# Nanobody Substitutions Across One Face of a Halobacillus IDEAL Domain-Containing Protein

The target is an IDEAL domain-containing protein from Halobacillus.

Target sequence: MGHCLYVIKPFRYERFNAGCGCHKTIRFEKGQRLYVLNDPFYIESHGWNVSVQTESEEPFNMSARFIDELYQKRVLMTWMDVELQLNYQAYKIDQALHVRDEGLFQMYTKAYKQMKNLYTHEAVSEGSKS

Starting nanobody sequence: QVQLQESGGGLVQAGGSLRLSCAASGSTLGLYSMGWYRQAPGKQRELVAHSTSFGLNYYADSVKGRFTISRDNAKNTVYLQMNSLKPEDTAVYYCNARFSEDDLGAKDYWGQGTQVTVSS

Structure prediction before any mutation:
């Protein structure tokens, strides 16, 4: 069973594609999803890797350690992490309303909407959303 | 400030099974990458099994299909289920917890180790 990770902070990944003999920079923007397609496997001289896929490209390999470091630094989040963050933000919005802090209200409302868009993209329906 | 304590080691005959436990105190393991390493006399410490902080698990080729790493976050404990044990699995087994935070670098924590001896 694969994992879906949400990009919370932009990052870049550079890879060499021996098939085309080119060096490719892949940019991940906030709101994109990264699908981990398999369990890690060992590549001689490159260590443990997984196959990953964005929504619009063919799968490619990425270091399991690199992904884990990005997760620990909150650059990537799981669906459960996103859900917990939404709950926290909703709480902060309520607090800002209670104390009439317009700045905090606008800040957390903006953050909530951005995070909610990640969650809404996980809501699967037939072709009605594609 | 994480303290790790392994248990469950011992003497077992080839083909047998053991389950190692690594209980943590001082912090929640759910934030950490966890690993099991082993060191036989005269050899370097080697990775046995690893669990990333988001739940991907992987194994050294020599134990793949026989060993399973797992977590119980409610008990703040990591396990290594070892099946079909071989004499070559004889070693001291160590639990490791690793966390990378901001640009301060990674922090590694190690247990004291537990001996596993597999007799032929």
């Amino acid at each position: 069973m694969g994992h879906c990770l949400y990009v919370i902070k932009p990052f870049r990944y550079e890879r060499f594609n021996a098939g085309c003999g080119c060096h490719k920079t892949i940019r991940f923007e906030k709101g994109q999803r990264l699908y981990v397609l398999n369990d890690p496997f060992y590549i001689e001289s490159h260590g443990w890797n997984v196959s990953v896929q964005t929504e619009s490209e063919e799968p490619f390999n990425m270091s399991a350690r690199f992904i884990d470091e990005l997760y620990q630094k909150r650059v990537l989040m799981t669906w459960m992490d996103v859900e917990l963050q939404l709950n926290y933000q909703a709480y902060k919005i309520d607090q800002a309303l209670h104390v009439r802090d317009e700045g905090l209200f606008q800040m957390y409302t903006k953050a909530y909407k951005q995070m909610k868009n990640l969650y809404t993209h996980e809501a699967v329906s037939e072709g009605s959303k594609s | 400030q994480v303290q790790l304590q392994e248990s469950g080691g011992g003497l077992v005959q080839a083909g047998g099974s053991l389950r190692l436990s690594c209980a943590a105190s001082g912090s929640t393991l759910g934030l950490y990458s966890m690993g099991w390493y082993r060191q036989a006399p005269g050899k370097q410490r080697e990775l046995v099994a690893h669990s990333t902080s988001f739940g991907l698990n992987y194994y050294a080729d020599s134990v793949k299909g026989r060993f399973t790493i797992s977590r119980d976050n409610a008990k703040n404990t990591v396990y290594l289920q070892m099946n079909s044990l071989k004499p070559e699995d004889t070693a001291v087994y160590y639990c490791n917890a690793r966390f990378s935070e901001d640009d301060l670098g990674a922090k590694d924590y190690w247990g004291q180790g537990t001996q596993v001896t597999v007799s032929s």

Every structure and every effect on binding described here is a reasonable guess from a structure prediction model, not a measurement.

## CDR2 and Its CDR3 Neighbour

**Round 1** tests Tyr58Phe in CDR2. In the starting nanobody, Tyr58 packs against the target's Pro40 and Trp48.

Tyr58Phe, applied to this binder, is predicted to yield a looser binder of the target, so Tyr58 stays. Phe58 still packs on Pro40 and Trp48, so the listed contacts don't explain the drop. The only chemical difference is the lost hydroxyl, which suggests that its polarity is useful here.

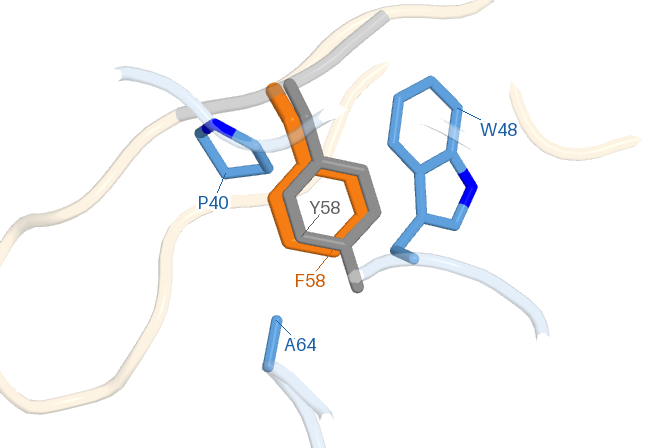
Close-up of Tyr58Phe, with the old side chain in gray, the new one in orange and the target's Pro40, Trp48 and Ala64 in blue. These views use one predicted model apiece and draw its polar contacts as dashes; the description keeps to bonds found in a majority of the models.

**Round 2** combines Ser53Asp, Phe54Tyr and Tyr59Leu in CDR2 with Arg98Gly in CDR3. Ser53 hydrogen-bonds to the target's Asp68 through both backbone and side chain, and packs on Tyr71 and Gln72. Phe54 packs on Leu5, Ile67, Asp68 and Tyr71. Tyr59 only grazes Trp48. Arg98 makes a backbone hydrogen bond to Gln72, but its positive charge lies near that of the target's Arg65.

The quadruple mutant is predicted to bind the target far less avidly than the running best, and is dropped. The model settles on no reliable placement, so no new contacts can be read. One likely contributor is Asp53, which brings a negative charge towards the acidic Asp68, but the four substitutions are not separated.

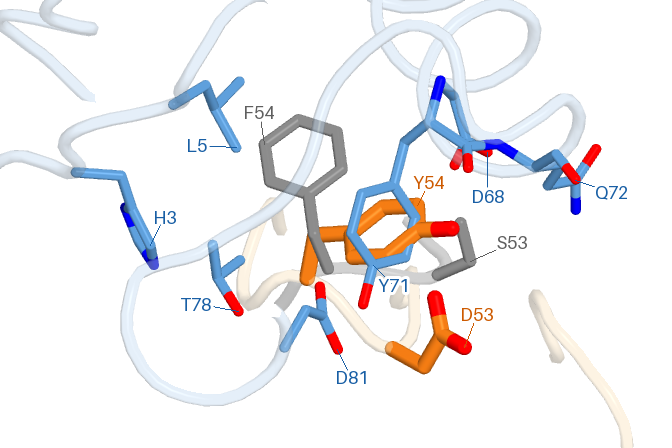
Close-up of Phe54Tyr and Ser53Asp, the variant laid onto the earlier design's pose, near the target's Leu5, Asp68, Tyr71 and Gln72.

**Round 3** pairs Leu56Tyr in CDR2 with Arg98Lys in CDR3. Leu56 packs on the target's Pro40, while Arg98 has the contacts described in round 2.

Quick pass on Leu56Tyr with Arg98Lys: the pair is predicted to hurt binding badly, and neither change is kept. Again the placement is unreliable. Arg98Lys preserves the positive charge, so the larger, more polar side chain at position 56 is the likelier problem, though the pair leaves this unproven.

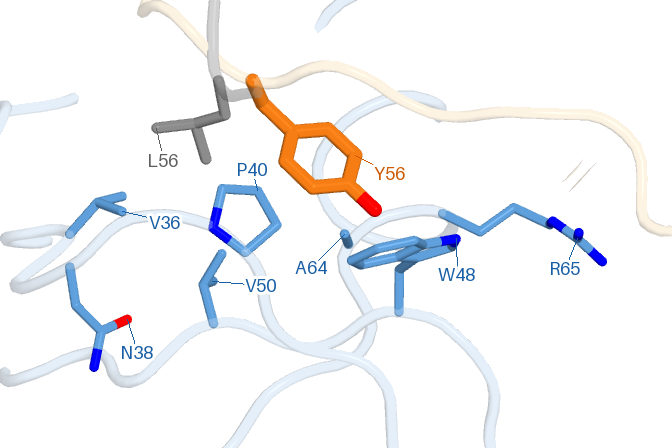
Close-up of Leu56Tyr near the target's Val36, Pro40, Trp48 and Val50.

**Round 4** pairs Gly55Ile with Tyr59Asp, both in CDR2. Gly55 sits at the edge of contact with the target's His3, and Tyr59 at the edge of contact with Trp48.

Should Gly55Ile and Tyr59Asp be adopted, the target is predicted to be held more weakly; the running best is unchanged. No dependable new contacts emerge. Isoleucine adds bulk where glycine has no side chain, which may disturb the loop, but Tyr59Asp could share the blame.

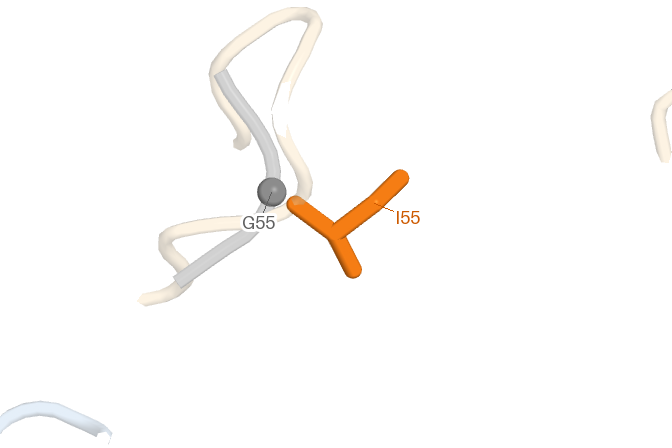
Close-up of Gly55Ile, with no target residue close enough to be drawn.

## The Tip of CDR2

**Round 5** pairs Leu29Ser in CDR1 with Phe54Leu in CDR2. Leu29 has no steady contact with the target; Phe54 packs on Leu5, Ile67, Asp68 and Tyr71.

Leu29Ser with Phe54Leu, applied to this binder, is predicted to yield a tighter binder of the target. Both substitutions are carried forward. Leu54 keeps only Leu5 and Tyr71, and Ser53 loses its hydrogen bonds to Asp68. In exchange, Tyr32 packs on Gln72, Thr52 hydrogen-bonds to Asp68, and the backbone of Asn57 hydrogen-bonds to Asp39. These gains may outweigh the losses, but the contacts do not show which substitution matters.

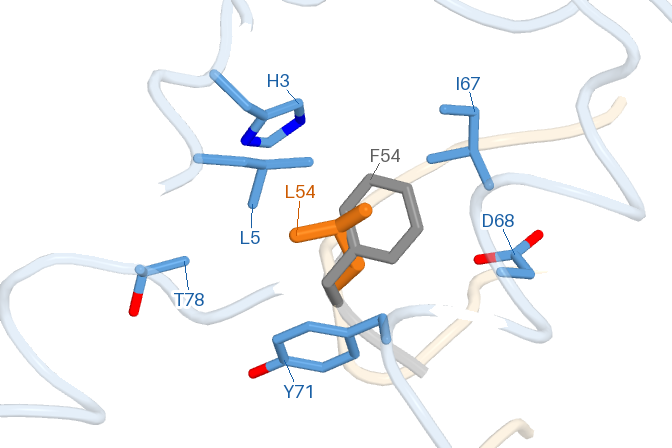
Close-up of Phe54Leu near the target's Leu5, Ile67, Asp68 and Tyr71.

**Round 6** changes four CDR2 residues: Thr52Arg, Ser53Phe, Tyr58Leu and Tyr59Ile. In the running best, Thr52 packs on and hydrogen-bonds to the target's Asp68. Tyr58 also hydrogen-bonds to Asp68 and packs on Pro40, Trp48 and Ala64. Ser53 and Tyr59 make only marginal contact, with Tyr71 and Trp48 respectively.

The quadruple mutant is predicted to bind the target far less avidly than the running best, and is set aside. No trustworthy pose remains. Leucine at 58 has neither the aromatic ring nor the hydroxyl of tyrosine, a plausible part of the loss, though the other three changes cloud the picture.

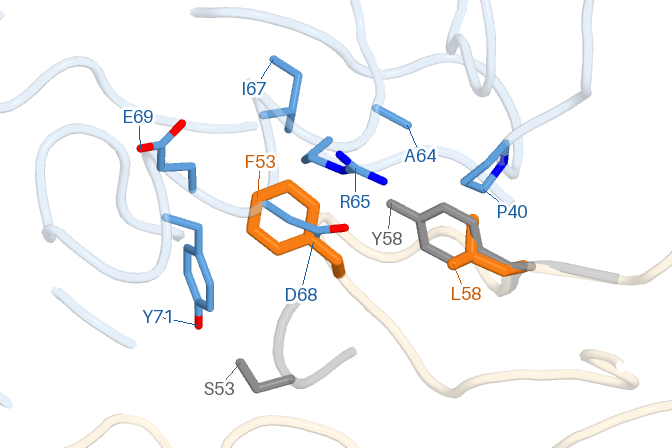
Close-up of Ser53Phe and Tyr58Leu, the variant laid onto the earlier design's pose, near the target's Pro40, Ala64, Asp68 and Tyr71.

**Round 7** pairs Thr52Tyr with Tyr58Met, replacing the same Asp68-bonding residues, Thr52 and Tyr58.

Quick pass on Thr52Tyr with Tyr58Met: the pair is predicted to hurt binding badly, and the running best stands. The placement is once more uncertain. Methionine can fill greasy space but cannot replace tyrosine's hydroxyl, which may matter beside Asp68; the bulkier residue at 52 may also contribute.

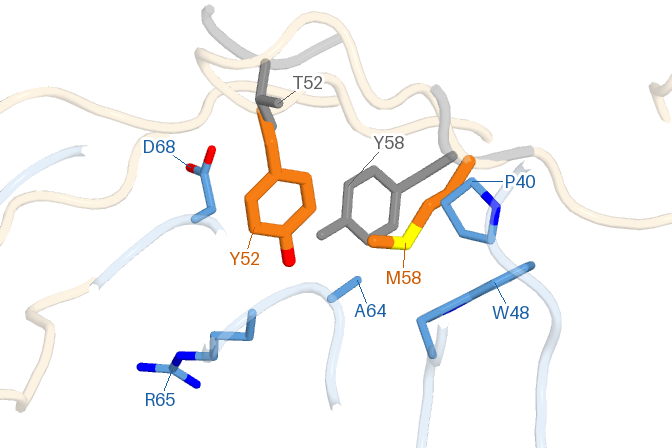
Close-up of Tyr58Met and Thr52Tyr near the target's Pro40, Trp48, Ala64 and Asp68.

**Round 8** pairs Ser53Gln in CDR2 with Leu104Gly in CDR3. Ser53 lies at the margin of the target's Tyr71, and Leu104 has no steady target contact.

Should Ser53Gln and Leu104Gly be adopted, the target is predicted to be held about equally tightly, so neither is carried forward. The longer Gln53 now packs on Tyr71, while Gly104 still touches nothing steadily. The added contact brings no visible gain, perhaps because a flexible side chain pays a cost to settle there.

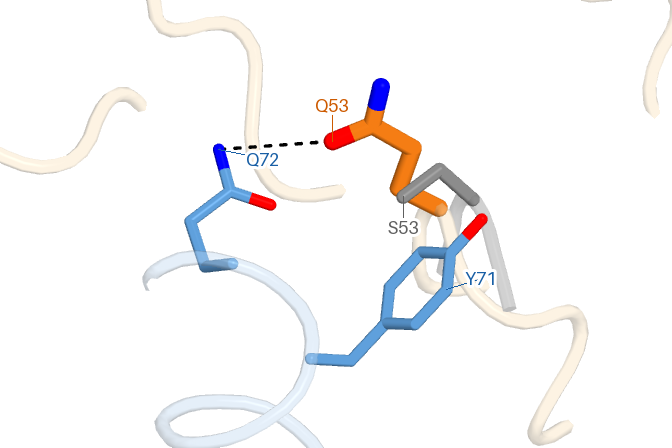
Close-up of Ser53Gln near the target's Tyr71 and Gln72.

## CDR1 and CDR3 Beside the Tip

**Round 9** combines Tyr32His in CDR1, Ser53Asn in CDR2, and Ser100Leu and Leu104Gly in CDR3. Tyr32 packs on the target's Gln72, which Ser100 just reaches; Ser53 and Leu104 are as in round 8.

This quadruple substitution, applied to the binder, is predicted to yield a tighter binder of the target, and all four changes are carried forward. His32 packs on Asp68 and hydrogen-bonds to Gln72. Asn53 packs on Tyr71 and also hydrogen-bonds to Gln72, while Leu100 packs on Gln72. Polar side chains plausibly suit this polar patch, but the gain cannot be assigned to any one change.

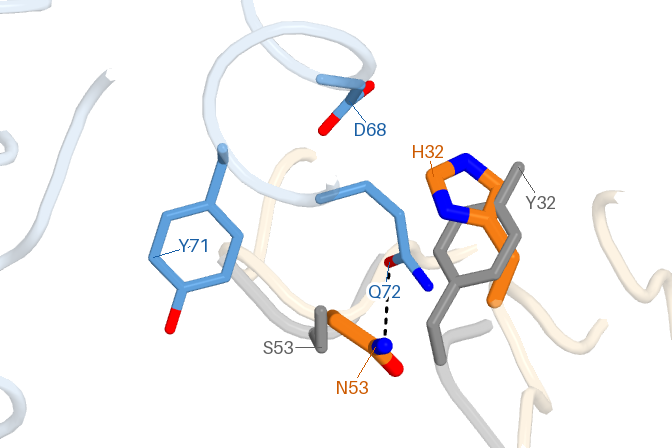
Close-up of Tyr32His and Ser53Asn near the target's Asp68, Tyr71 and Gln72.

**Round 10** tests His32Ile alone, replacing the residue that now packs on Asp68 and hydrogen-bonds to Gln72.

The His32Ile mutant is predicted to bind the target far less avidly than the running best, so His32 remains. The model offers no firm pose. Isoleucine cannot make a side-chain hydrogen bond, and its greasy surface is probably a poor match for Asp68 and Gln72.

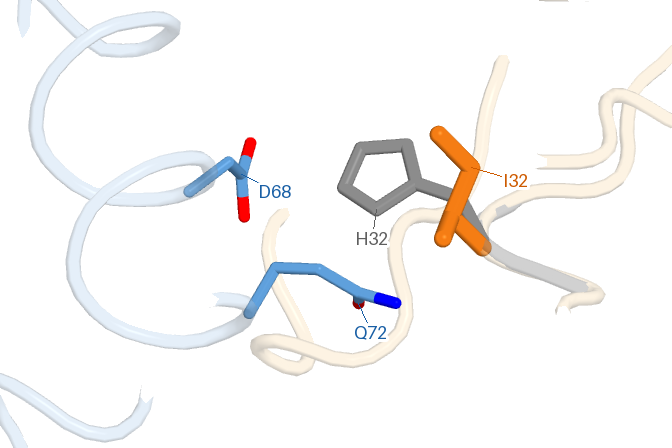
Close-up of His32Ile, the variant laid onto the earlier design's pose, near the target's Asp68 and Gln72.

**Round 11** combines His32Tyr with Asn53Asp, Leu54Ile and Tyr59Arg. His32 and Asn53 hold the contacts gained in round 9. Leu54 packs on the target's His3, Leu5 and Tyr71, with a backbone hydrogen bond to His3. Tyr59 still only skims Trp48.

Quick pass on the four together: they are predicted to hurt binding badly, and none is kept. Tyr32 still packs on Asp68 and Gln72 but loses the hydrogen bond; Asp53 keeps its predecessor's contacts; Arg59 adds little. Ile54 retains only Tyr71. That lost contact is a likely part of the cause, though not an isolated one.

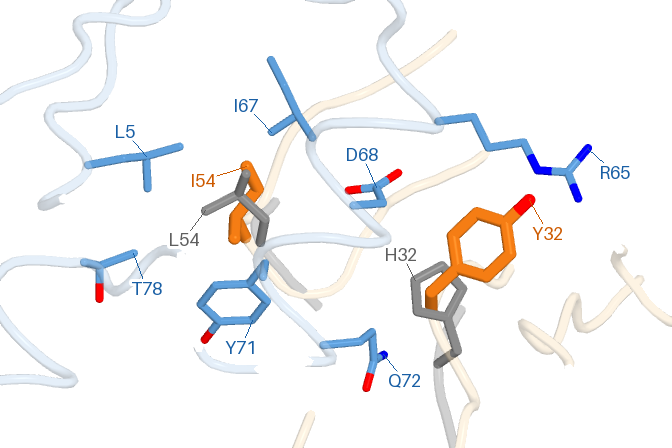
Close-up of Leu54Ile and His32Tyr near the target's Leu5, Asp68, Tyr71 and Gln72.

## The Far Side of CDR2

**Round 12** pairs Asn57Trp in CDR2 with Leu100Ile in CDR3. The backbone of Asn57 hydrogen-bonds to the target's Asp39, and Leu100 packs on Gln72.

Should Asn57Trp and Leu100Ile be adopted, the target is predicted to be held more weakly; both are rejected. Trp57 packs on Asp39, Pro40 and Trp48, but the whole pose shifts. His32 loses Asp68 and Gln72, and Ile100 has only slight contact with Tyr71 and Arg74. The bulky tryptophan may win local contact at the expense of the other side.

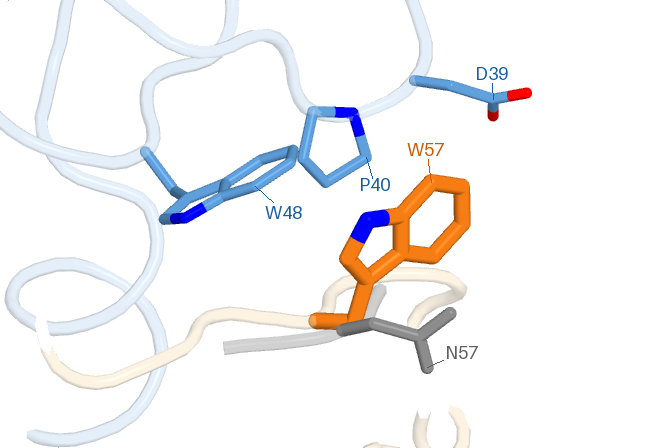
Close-up of Asn57Trp, the old binder laid onto the new pose, near the target's Asp39, Pro40 and Trp48.

**Round 13** tests Leu56Ile alone. Leu56 packs on the target's Pro40 and Asp68.

Leu56Ile, applied to this binder, is predicted to yield a much looser binder of the target, so Leu56 stays. No reliable contacts replace the old ones. The two side chains are equally greasy and equal in size, so the difference probably lies in shape: isoleucine branches closer to the backbone.

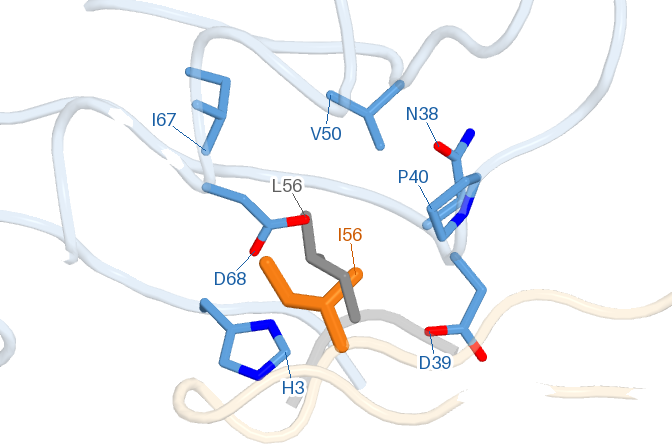
Close-up of Leu56Ile, the variant laid onto the earlier design's pose, near the target's Pro40, Val50, Ile67 and Asp68.

**Round 14** pairs Asn57His with Tyr58Val. Asn57 makes its backbone hydrogen bond to the target's Asp39; Tyr58 packs on Pro40, Trp48 and Ala64 and hydrogen-bonds to Asp68.

The double mutant is predicted to bind the target far less avidly than the running best, and is discarded. No clear pose survives. Valine is much smaller than tyrosine and has no hydroxyl, a likely source of loss, although Asn57His is not tested separately.

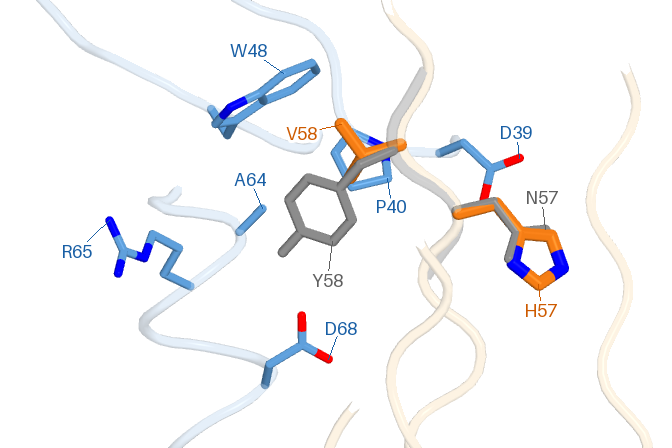
Close-up of Tyr58Val and Asn57His, the variant laid onto the earlier design's pose, near the target's Asp39, Pro40, Trp48 and Asp68.

## Positions 54 and 56

**Round 15** pairs Leu54Phe with Leu56Phe. Leu54 packs on the target's His3, Leu5 and Tyr71, and Leu56 on Pro40 and Asp68.

Quick pass on Leu54Phe with Leu56Phe: the pair is predicted to hurt binding, and both leucines stay. Yet contact grows: Phe54 adds Val36, and Phe56 reaches Val36, Val50, Ala64 and Ile67 as well. The backbone hydrogen bond from Asn57 to Asp39 disappears. Two larger rings side by side may crowd the loop, but the contacts alone don't settle it.

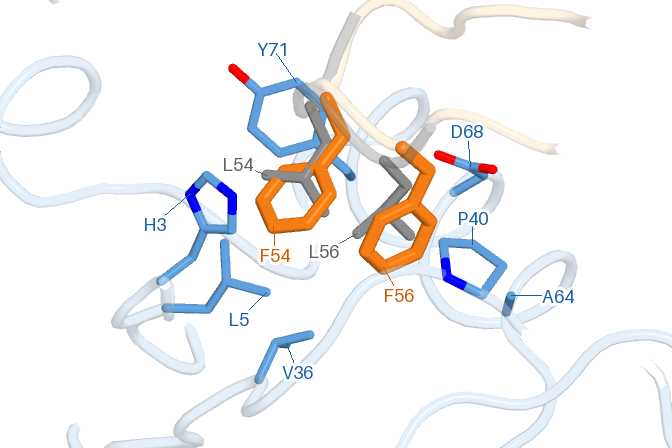
Close-up of Leu56Phe and Leu54Phe near the target's His3, Leu5, Val36, Pro40 and Tyr71.

**Round 16** tests Leu54Trp alone, at the same leucine and its contacts with His3, Leu5 and Tyr71.

Should Leu54Trp be adopted, the target is predicted to be held more tightly, and it is carried forward. Trp54 packs on His3, Leu5, Val36, Ile67 and Tyr71, and hydrogen-bonds to Asp68. His32 now hydrogen-bonds to Asp68 instead of Gln72, while Thr52 loses its Asp68 contacts. Tryptophan's large aromatic surface and polar ring nitrogen plausibly suit this mixed greasy and acidic site.

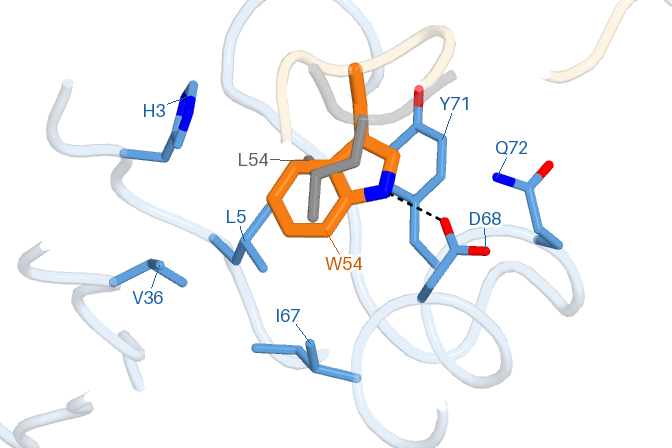
Close-up of Leu54Trp near the target's His3, Leu5, Val36, Ile67, Asp68 and Tyr71.

The round 16 design is the overall best, and is predicted to bind far better than the starting nanobody. It carries Leu29Ser, Tyr32His, Ser53Asn, Phe54Trp, Ser100Leu and Leu104Gly.

Final nanobody sequence: QVQLQESGGGLVQAGGSLRLSCAASGSTSGLHSMGWYRQAPGKQRELVAHSTNWGLNYYADSVKGRFTISRDNAKNTVYLQMNSLKPEDTAVYYCNARFLEDDGGAKDYWGQGTQVTVSS

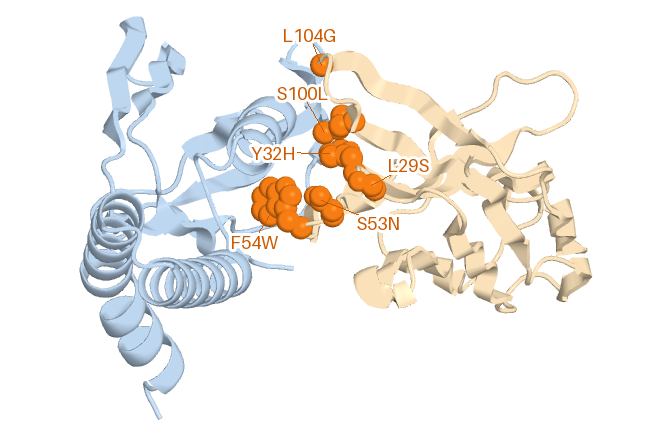
The whole final complex, with the target in pale blue, the binder in pale orange and the side chains that differ from the start as orange spheres.

## What This Target Wants from a Binder

The predictions favor a CDR2-centred interface. Position 54 needs a large side chain that can cover His3, Leu5, Val36, Ile67 and Tyr71 while meeting Asp68. Tryptophan does this best, and its gain over leucine is isolated. Size alone is no guarantee, since phenylalanine at 54 and 56 together is predicted to lose.

Position 58 favors tyrosine against Pro40, Trp48 and Ala64. Phenylalanine alone is predicted to weaken binding; leucine, methionine and valine appear only in losing combinations. Position 56 favors leucine: isoleucine alone is predicted to be badly disruptive, and tyrosine and phenylalanine fare poorly in company.

Near Asp68 and Gln72, polar side chains look best. Histidine at 32 is clearly preferred to isoleucine, while its advantage over tyrosine is not isolated. Asparagine at 53 and leucine at 100 arrive in a winning group, so their individual value remains open.

The predictions advise against a greasy residue at 32 and against reshaping position 56. More tentatively, they caution against an acidic residue at 53, bulk at 55 or 57, and changes at 52, since each of these was tried only alongside other substitutions.